The target is an IS110 family transposase.

Target sequence: MSDVIALDVSKNHSYVVWYRDRQCLDEFDCPHNQPGFKHLKEVIDAANEPVVYFEATGVYSRPVARFCQDNHVLYACLNPLELHLHSESLRRVKTDSLDAHKIARSVVETHYRLTKTWTDSYQRLHEVTRFCKQVTDDIKLKQMKLYTALQQTFPEEERL

Starting minibinder sequence: MPSIESEVVRMVHAHLIIGNLEGAKEVLRLFYEEVAKNTDDPEIIRRLREERLRLFREAEEEMQ

Predicted structure:
């Protein structure tokens, strides 16, 4: 399982949690400035193939999305309504927003649910992408070109 | 750096985690289109299209 880096985004800072499976390895405050994002980048670089998760909070999440884009960090913006629908903890979902731990736990639990119920489709996905690799080895498709094309699919807060 | 197929799988999985089936489909569509632009072999193009469409139908059935 990829490491989970979840952010509770606020106006000028984020609270960050780093999960590996169900275990929180670290948590810290990340101000939305050069020193804060430098520290976050160091954590991301130390993590095992991490994905960054945060709620789409409009203008306040934009600096985090830009940081991920500029540093080629894989991220997913959660729609608060969709996250509410996927969370079964009604008492926790009734808060105004999800904290970083709630996001990380939801991601981990959803990962196990999907990998349990979606086994054949994940095998199919691997087969398709391996076939595509055989084709791209002949035509030299670059990873950065692919990232750029994929990042253009969604609005900034809803992309990935 | 991770291989291109590892990154595509991780992108699709991240979309599925956040409940965005349409985003997961779009990742695969964009990857397929980039591969198809770089080959002239109509048999490869047809196979890529057929495999992608089958995966989408399977994914829709599992997400319901």

All structures and binding effects here are computed estimates that only experiments could confirm.

## Step 1: I18V

Problem: Ile18, in the binder's first helix, rests against target Tyr53, Ala76 and Leu78. Characterise the predicted binding outcome of I18V.

Solution: Predicted binding improves, and I18V joins the running best. Valine keeps those partners and adds target Cys77, suggesting that the shorter hydrophobic side chain fits these strands more snugly.

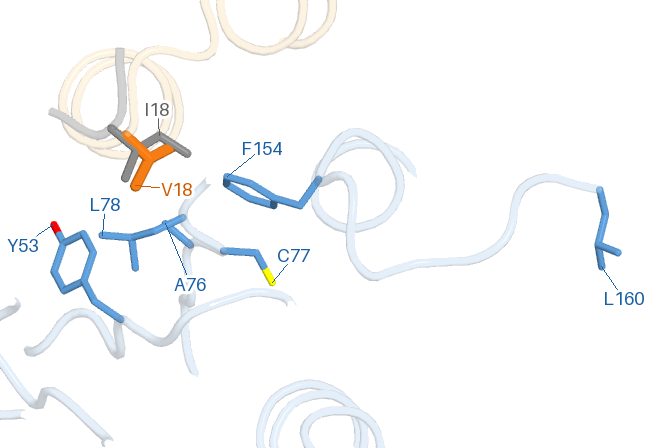
I18V, with the old side chain gray, the new one orange and target residues, including Tyr53, Cys77 and Leu78, blue. The close-ups each come from a single predicted structure, whose polar contacts are dashed; a bond that most other predictions lack is treated as absent in the text.

## Step 2: A14T

Problem: Binder Ala14, in the first helix, only grazes target Val51, Tyr53 and Ala76. Does A14T sacrifice predicted binding strength?

Solution: Yes, predicted strength falls sharply, so alanine stays. The complex cannot be modelled reliably, leaving no contacts to interpret. Threonine may crowd this spot or destabilise the helix.

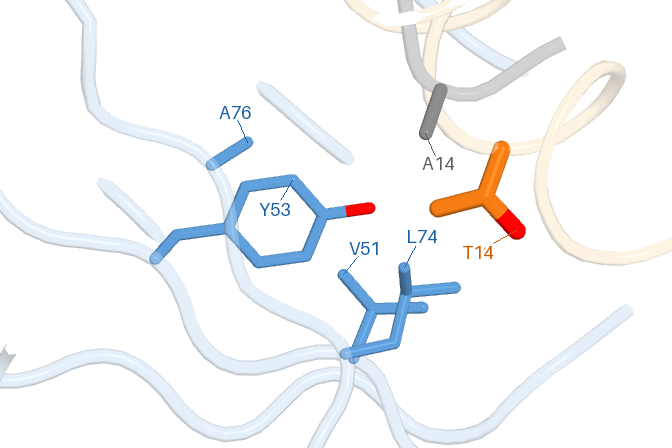
A14T beside target Val51, Tyr53, Leu74 and Ala76.

## Step 3: V35E and L55I

Problem: Binder Val35, in the second helix, touches target Cys132, Val135 and Thr136. Binder Leu55, in the third, touches target Leu125. True or false: relative to the running best, V35E with L55I would favor binding.

Solution: False; the pair is predicted to disfavor binding and is dropped. The binder shifts, and its Ile55 meets target Val128. Binder Glu35 forms a salt bridge with target Lys133 but lies near negatively charged target Asp137. Repulsion and lost hydrophobic contact may outweigh the bridge, though either substitution could be responsible.

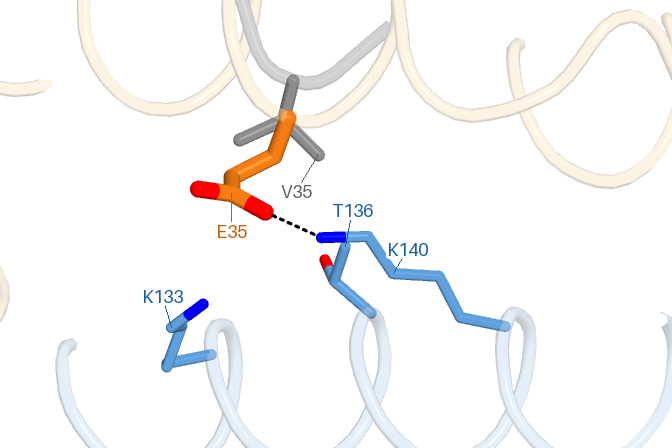
V35E near target Lys133, Thr136 and Lys140, with the old binder laid onto the new pose.

## Step 4: A59M

Problem: Binder Ala59, in the third helix, lies against target Trp118. Characterise the predicted binding outcome of A59M.

Solution: Computed binding improves, and A59M is kept. Methionine only brushes target Trp118 and Ser121, so the contacts do not explain the gain.

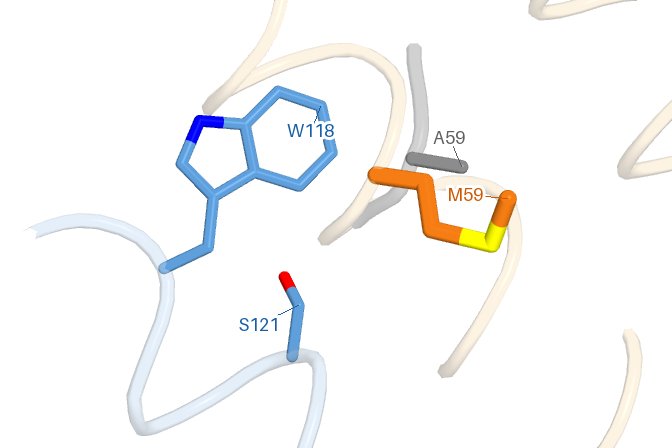
A59M beside target Trp118 and Ser121.

## Step 5: E58S and E61R

Problem: In the binder's third helix, Glu58 forms a salt bridge with target Arg124, while Glu61 has no steady partner. Does E58S with E61R sacrifice predicted binding strength?

Solution: No, predicted strength improves, and both carry forward. Binder Ser58 hydrogen-bonds to target Asp120 and Ser121, and binder Arg61 forms a salt bridge with that aspartate. Binder Met59 and Glu62 also gain hydrogen bonds to target Ser121. This network plausibly outweighs the lost salt bridges to target Arg124.

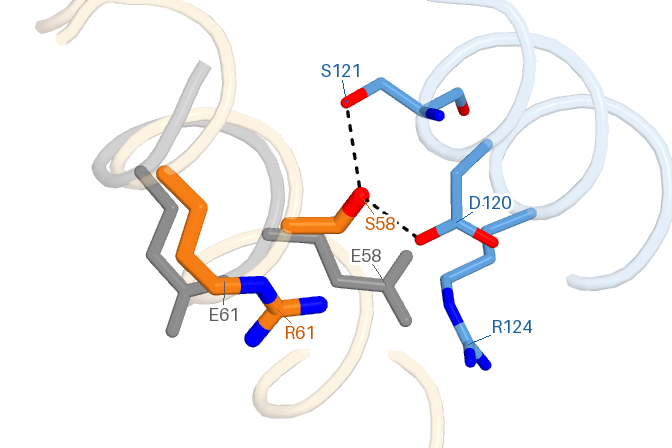
E58S and E61R beside target Asp120, Ser121 and Arg124.

## Step 6: L30I and F31M

Problem: In the second helix, binder Leu30 touches target Leu150, and binder Phe31 touches target Thr129, Cys132 and Leu146. True or false: relative to the running best, L30I with F31M would favor binding.

Solution: True, as modelled, and both are kept. Binder Ile30 has no steady partner, while Met31 retains target Thr129 and Cys132. Binder Ser3 and Ile4 now reach target Lys133, and binder Glu5 reaches target Arg130. Together the substitutions may let the binder's N-terminal end settle against this helix.

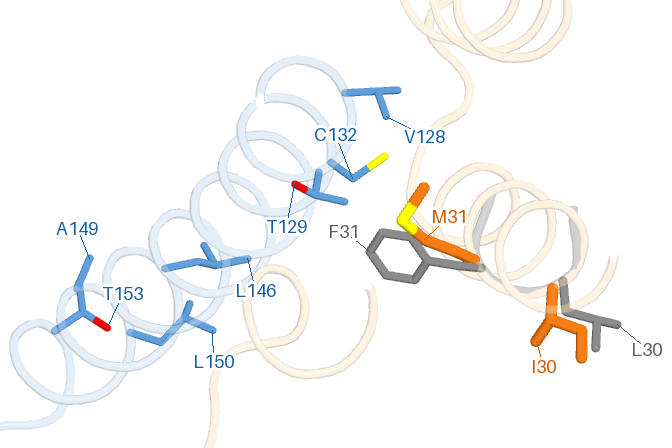
L30I and F31M near target Thr129, Cys132, Leu146 and Leu150.

## Step 7: I17V and E62A

Problem: Binder Ile17, in the first helix, nestles among target Tyr53, Val107, Thr110, His111 and Leu114. Binder Glu62, in the third, touches target Trp118 and hydrogen-bonds to target Ser121. Characterise the predicted binding outcome of I17V with E62A.

Solution: Predicted binding is greatly impaired, and neither is kept. Valine no longer reaches target Val107 or Leu114, and alanine loses the hydrogen bonds. Either an underfilled pocket or the missing bonds could account for the loss.

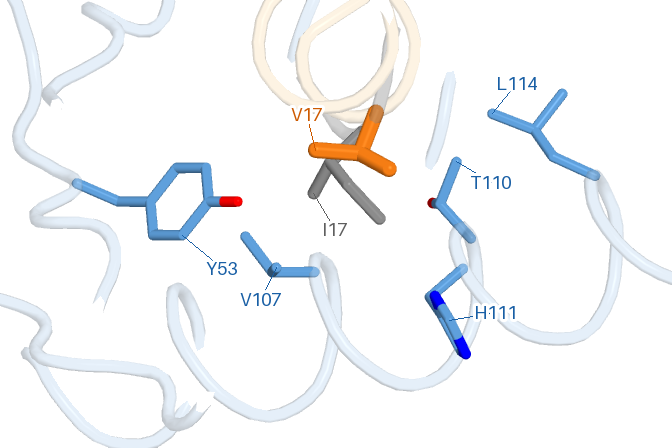
I17V among target Tyr53, Val107, Thr110, His111 and Leu114.

## Step 8: A14Y and R47E

Problem: Binder Ala14 skims the target's strands, and binder Arg47, in the third helix, leans on target Phe131. Does A14Y with R47E sacrifice predicted binding strength?

Solution: Yes, computed strength is sacrificed, and the pair is dropped. Glutamate still touches target Phe131. Tyrosine meets target Val51 and hydrogen-bonds to target Ser2, but binder Ile17 loses target Tyr53 and Leu114. The large ring may disturb neighbouring packing, although the charge reversal could also matter.

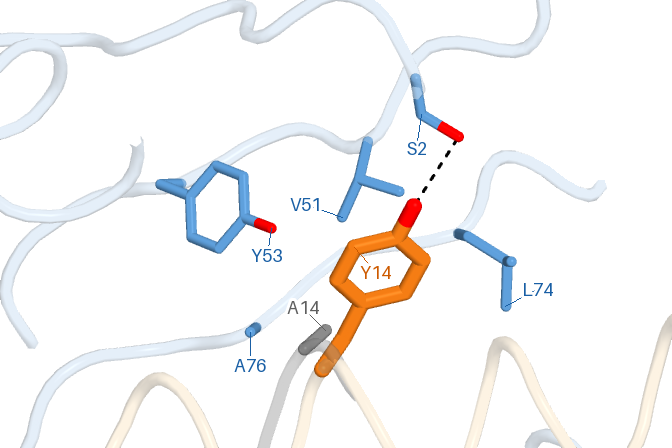
A14Y beside target Ser2, Val51 and Tyr53.

## Step 9: E5D and I17H

Problem: Binder Glu5, in the first helix, lies along target Thr129, Arg130 and Lys133. Binder Ile17 fills the pocket around target Val107. True or false: relative to the running best, E5D with I17H would favor binding.

Solution: False; the pair is expected to disfavor binding strongly and is discarded. Aspartate loses target Arg130. Binder His17 keeps only target Val107 and His111, hydrogen-bonding to the latter, while binder His13 loses its bonds to target His111 and Tyr122. A polar ring may disrupt both pocket and neighbour, but its effect is not isolated.

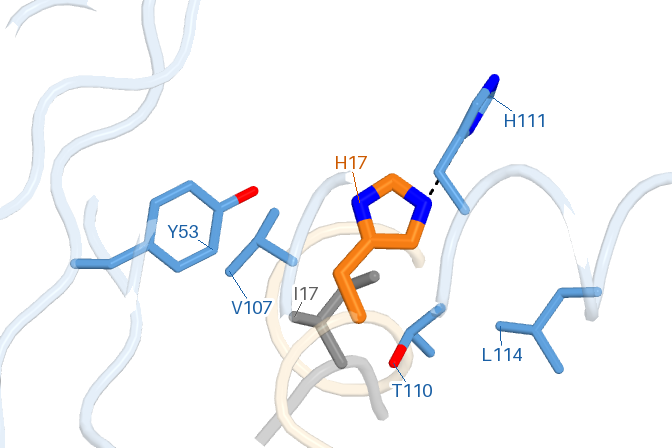
I17H among target Tyr53, Val107, His111 and Leu114.

## Step 10: E62L

Problem: Binder Glu62 rests on target Trp118 and bonds to the side chain and backbone of target Ser121. Characterise the predicted binding outcome of E62L.

Solution: Modelled binding is severely impaired, so glutamate stays. Leucine touches target Leu114 and Trp118, but its side chain cannot hydrogen-bond, and binder Ser58 loses its bond to target Asp120. Extra hydrophobic contact apparently cannot replace the polar network.

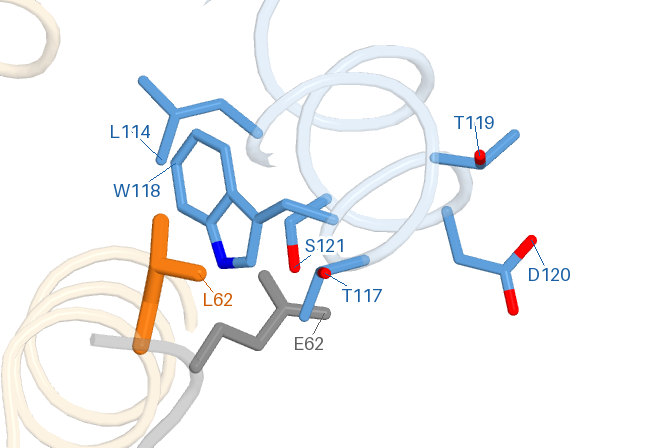
E62L near target Leu114, Trp118, Asp120 and Ser121.

## Step 11: A14W and E62V

Problem: Binder Ala14 lightly touches the target's strands, while binder Glu62 engages target Trp118 and Ser121. Does A14W with E62V sacrifice predicted binding strength?

Solution: Yes, much predicted strength is lost, and neither is kept. Tryptophan contacts target Val51, Tyr53 and Leu74, but binder Ile17 and Val18 lose some strand contacts. Binder Val62 retains only target Trp118. Crowding and lost hydrogen bonds may both contribute.

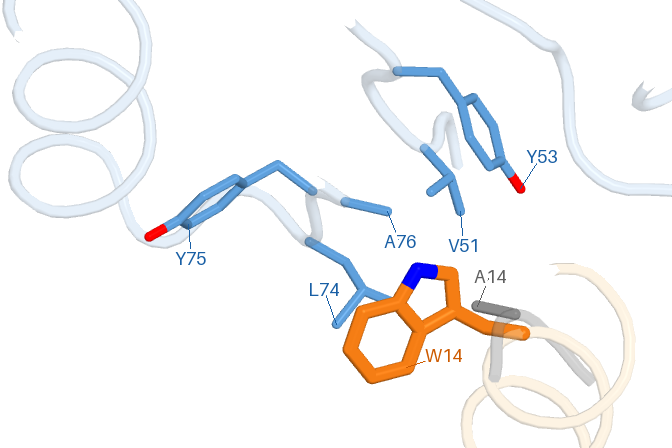
A14W beside target Val51, Tyr53 and Leu74.

## Step 12: E5I

Problem: Binder Glu5 contacts target Thr129, Arg130 and Lys133. True or false: relative to the running best, E5I would favor binding.

Solution: False; predicted binding is essentially unaffected, and the running best stands. Isoleucine lies against target Thr129, Cys132 and Lys133, suggesting that comparable packing serves here without a negative charge.

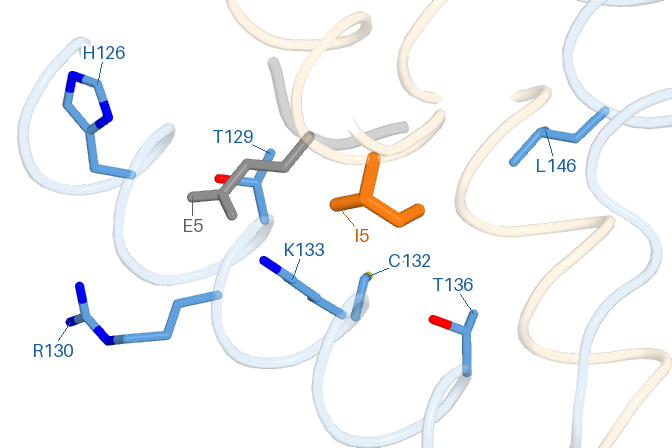
E5I near target Thr129, Arg130, Cys132 and Lys133.

## Step 13: R47D and E62R

Problem: Binder Arg47 touches target Phe131, and binder Glu62 engages target Trp118 and Ser121. Characterise the predicted binding outcome of R47D with E62R.

Solution: Computed binding is greatly impaired, and both are dropped. Aspartate keeps target Phe131, and arginine keeps target Trp118 but lacks the bonds to target Ser121. That loss echoes E62L and is a likely cause, though R47D may contribute.

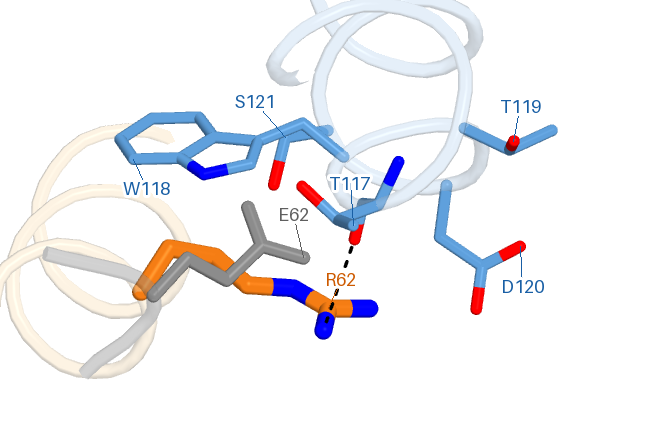
E62R beside target Trp118, Asp120 and Ser121.

## Step 14: R61E

Problem: Binder Arg61 forms a salt bridge with target Asp120. Does R61E sacrifice predicted binding strength?

Solution: No, predicted strength is roughly preserved, and the running best keeps arginine. Glutamate makes no lasting target contact, so the bridge seems dispensable, perhaps because it is exposed to water.

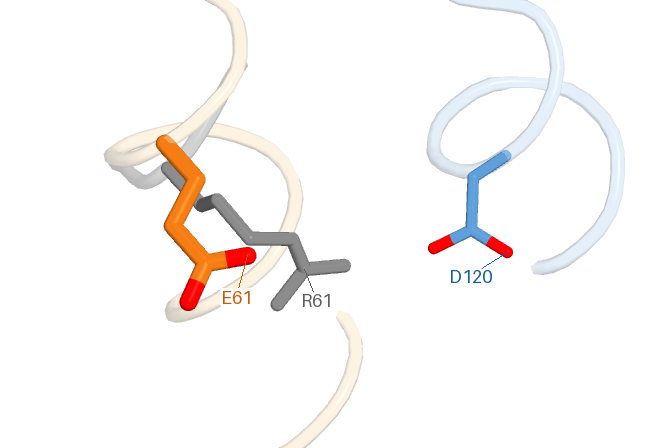
R61E beside target Asp120.

## Step 15: L55D

Problem: Binder Leu55 now sits against target Ser121, Arg124 and Leu125. True or false: relative to the running best, L55D would favor binding.

Solution: False; it is predicted to disfavor binding heavily, so leucine stays. Aspartate scarcely reaches target Arg124 and Val128, and binder Ser58 loses hydrogen bonds. A short, charged side chain probably cannot supply the packing that supports the nearby polar network.

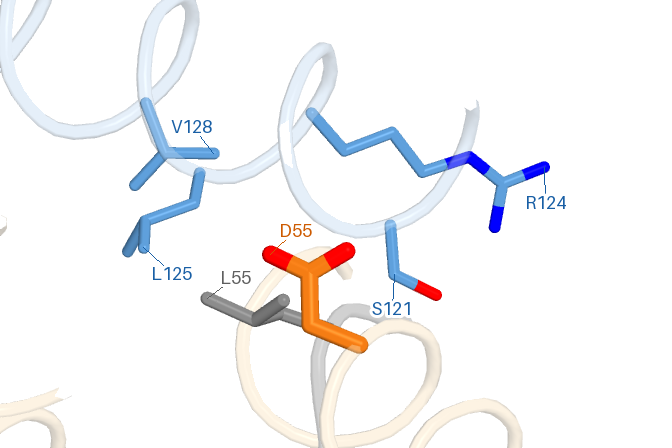
L55D near target Ser121, Arg124, Leu125 and Val128.

## Step 16: A14S and I17E

Problem: Binder Ala14 grazes the target's strands, and binder Ile17 occupies the pocket between target Tyr53 and Leu114. Characterise the predicted binding outcome of A14S with I17E.

Solution: Predicted binding is severely impaired, and neither is kept. No dependable model of the complex emerges. Burying a charge in a largely hydrophobic pocket is a plausible cause, but the serine may share the blame.

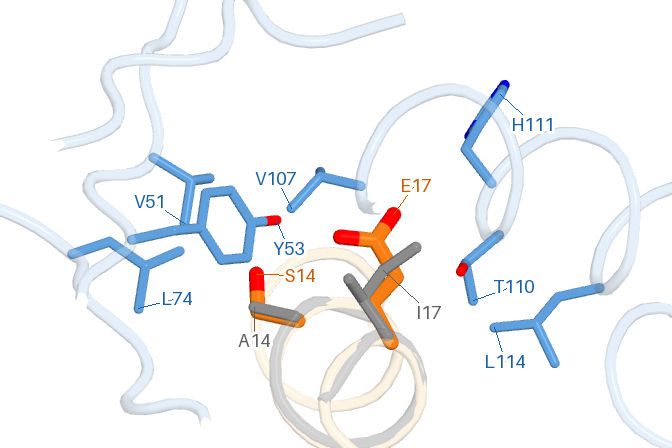
A14S and I17E laid onto the earlier design's pose, near target Val51, Tyr53, Val107 and Leu114.

## What the predictions favor

The best design carries I18V, L30I, F31M, E58S, A59M and E61R, and is predicted to bind far better than the start.

Final sequence: MPSIESEVVRMVHAHLIVGNLEGAKEVLRIMYEEVAKNTDDPEIIRRLREERLRLFRSMEREMQ

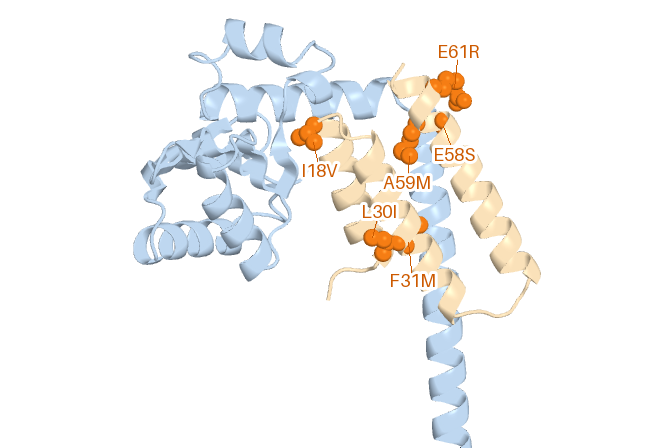
The final complex, with the target pale blue, the binder pale orange and the changed side chains as orange spheres.

In the binder's first helix, the predictions favor a small alanine at 14, a pocket-filling isoleucine at 17 and a compact valine at 18, with His13 hydrogen-bonding to target His111 and Tyr122. In the second, hydrophobic Met31 and Val35 cover the target helix around Cys132. In the third, they favor leucine at 55 beside hydrogen-bonding Ser58 and Glu62, all meeting target Ser121.

Binder positions 5 and 61 appear more tolerant. The predictions argue against replacing Ala14, shortening Ile17 or making it polar, and putting an acid at 35, although much of that evidence comes from paired substitutions. The clearest things to avoid are threonine at 14, aspartate at 55 and giving up the hydrogen bonds of Glu62.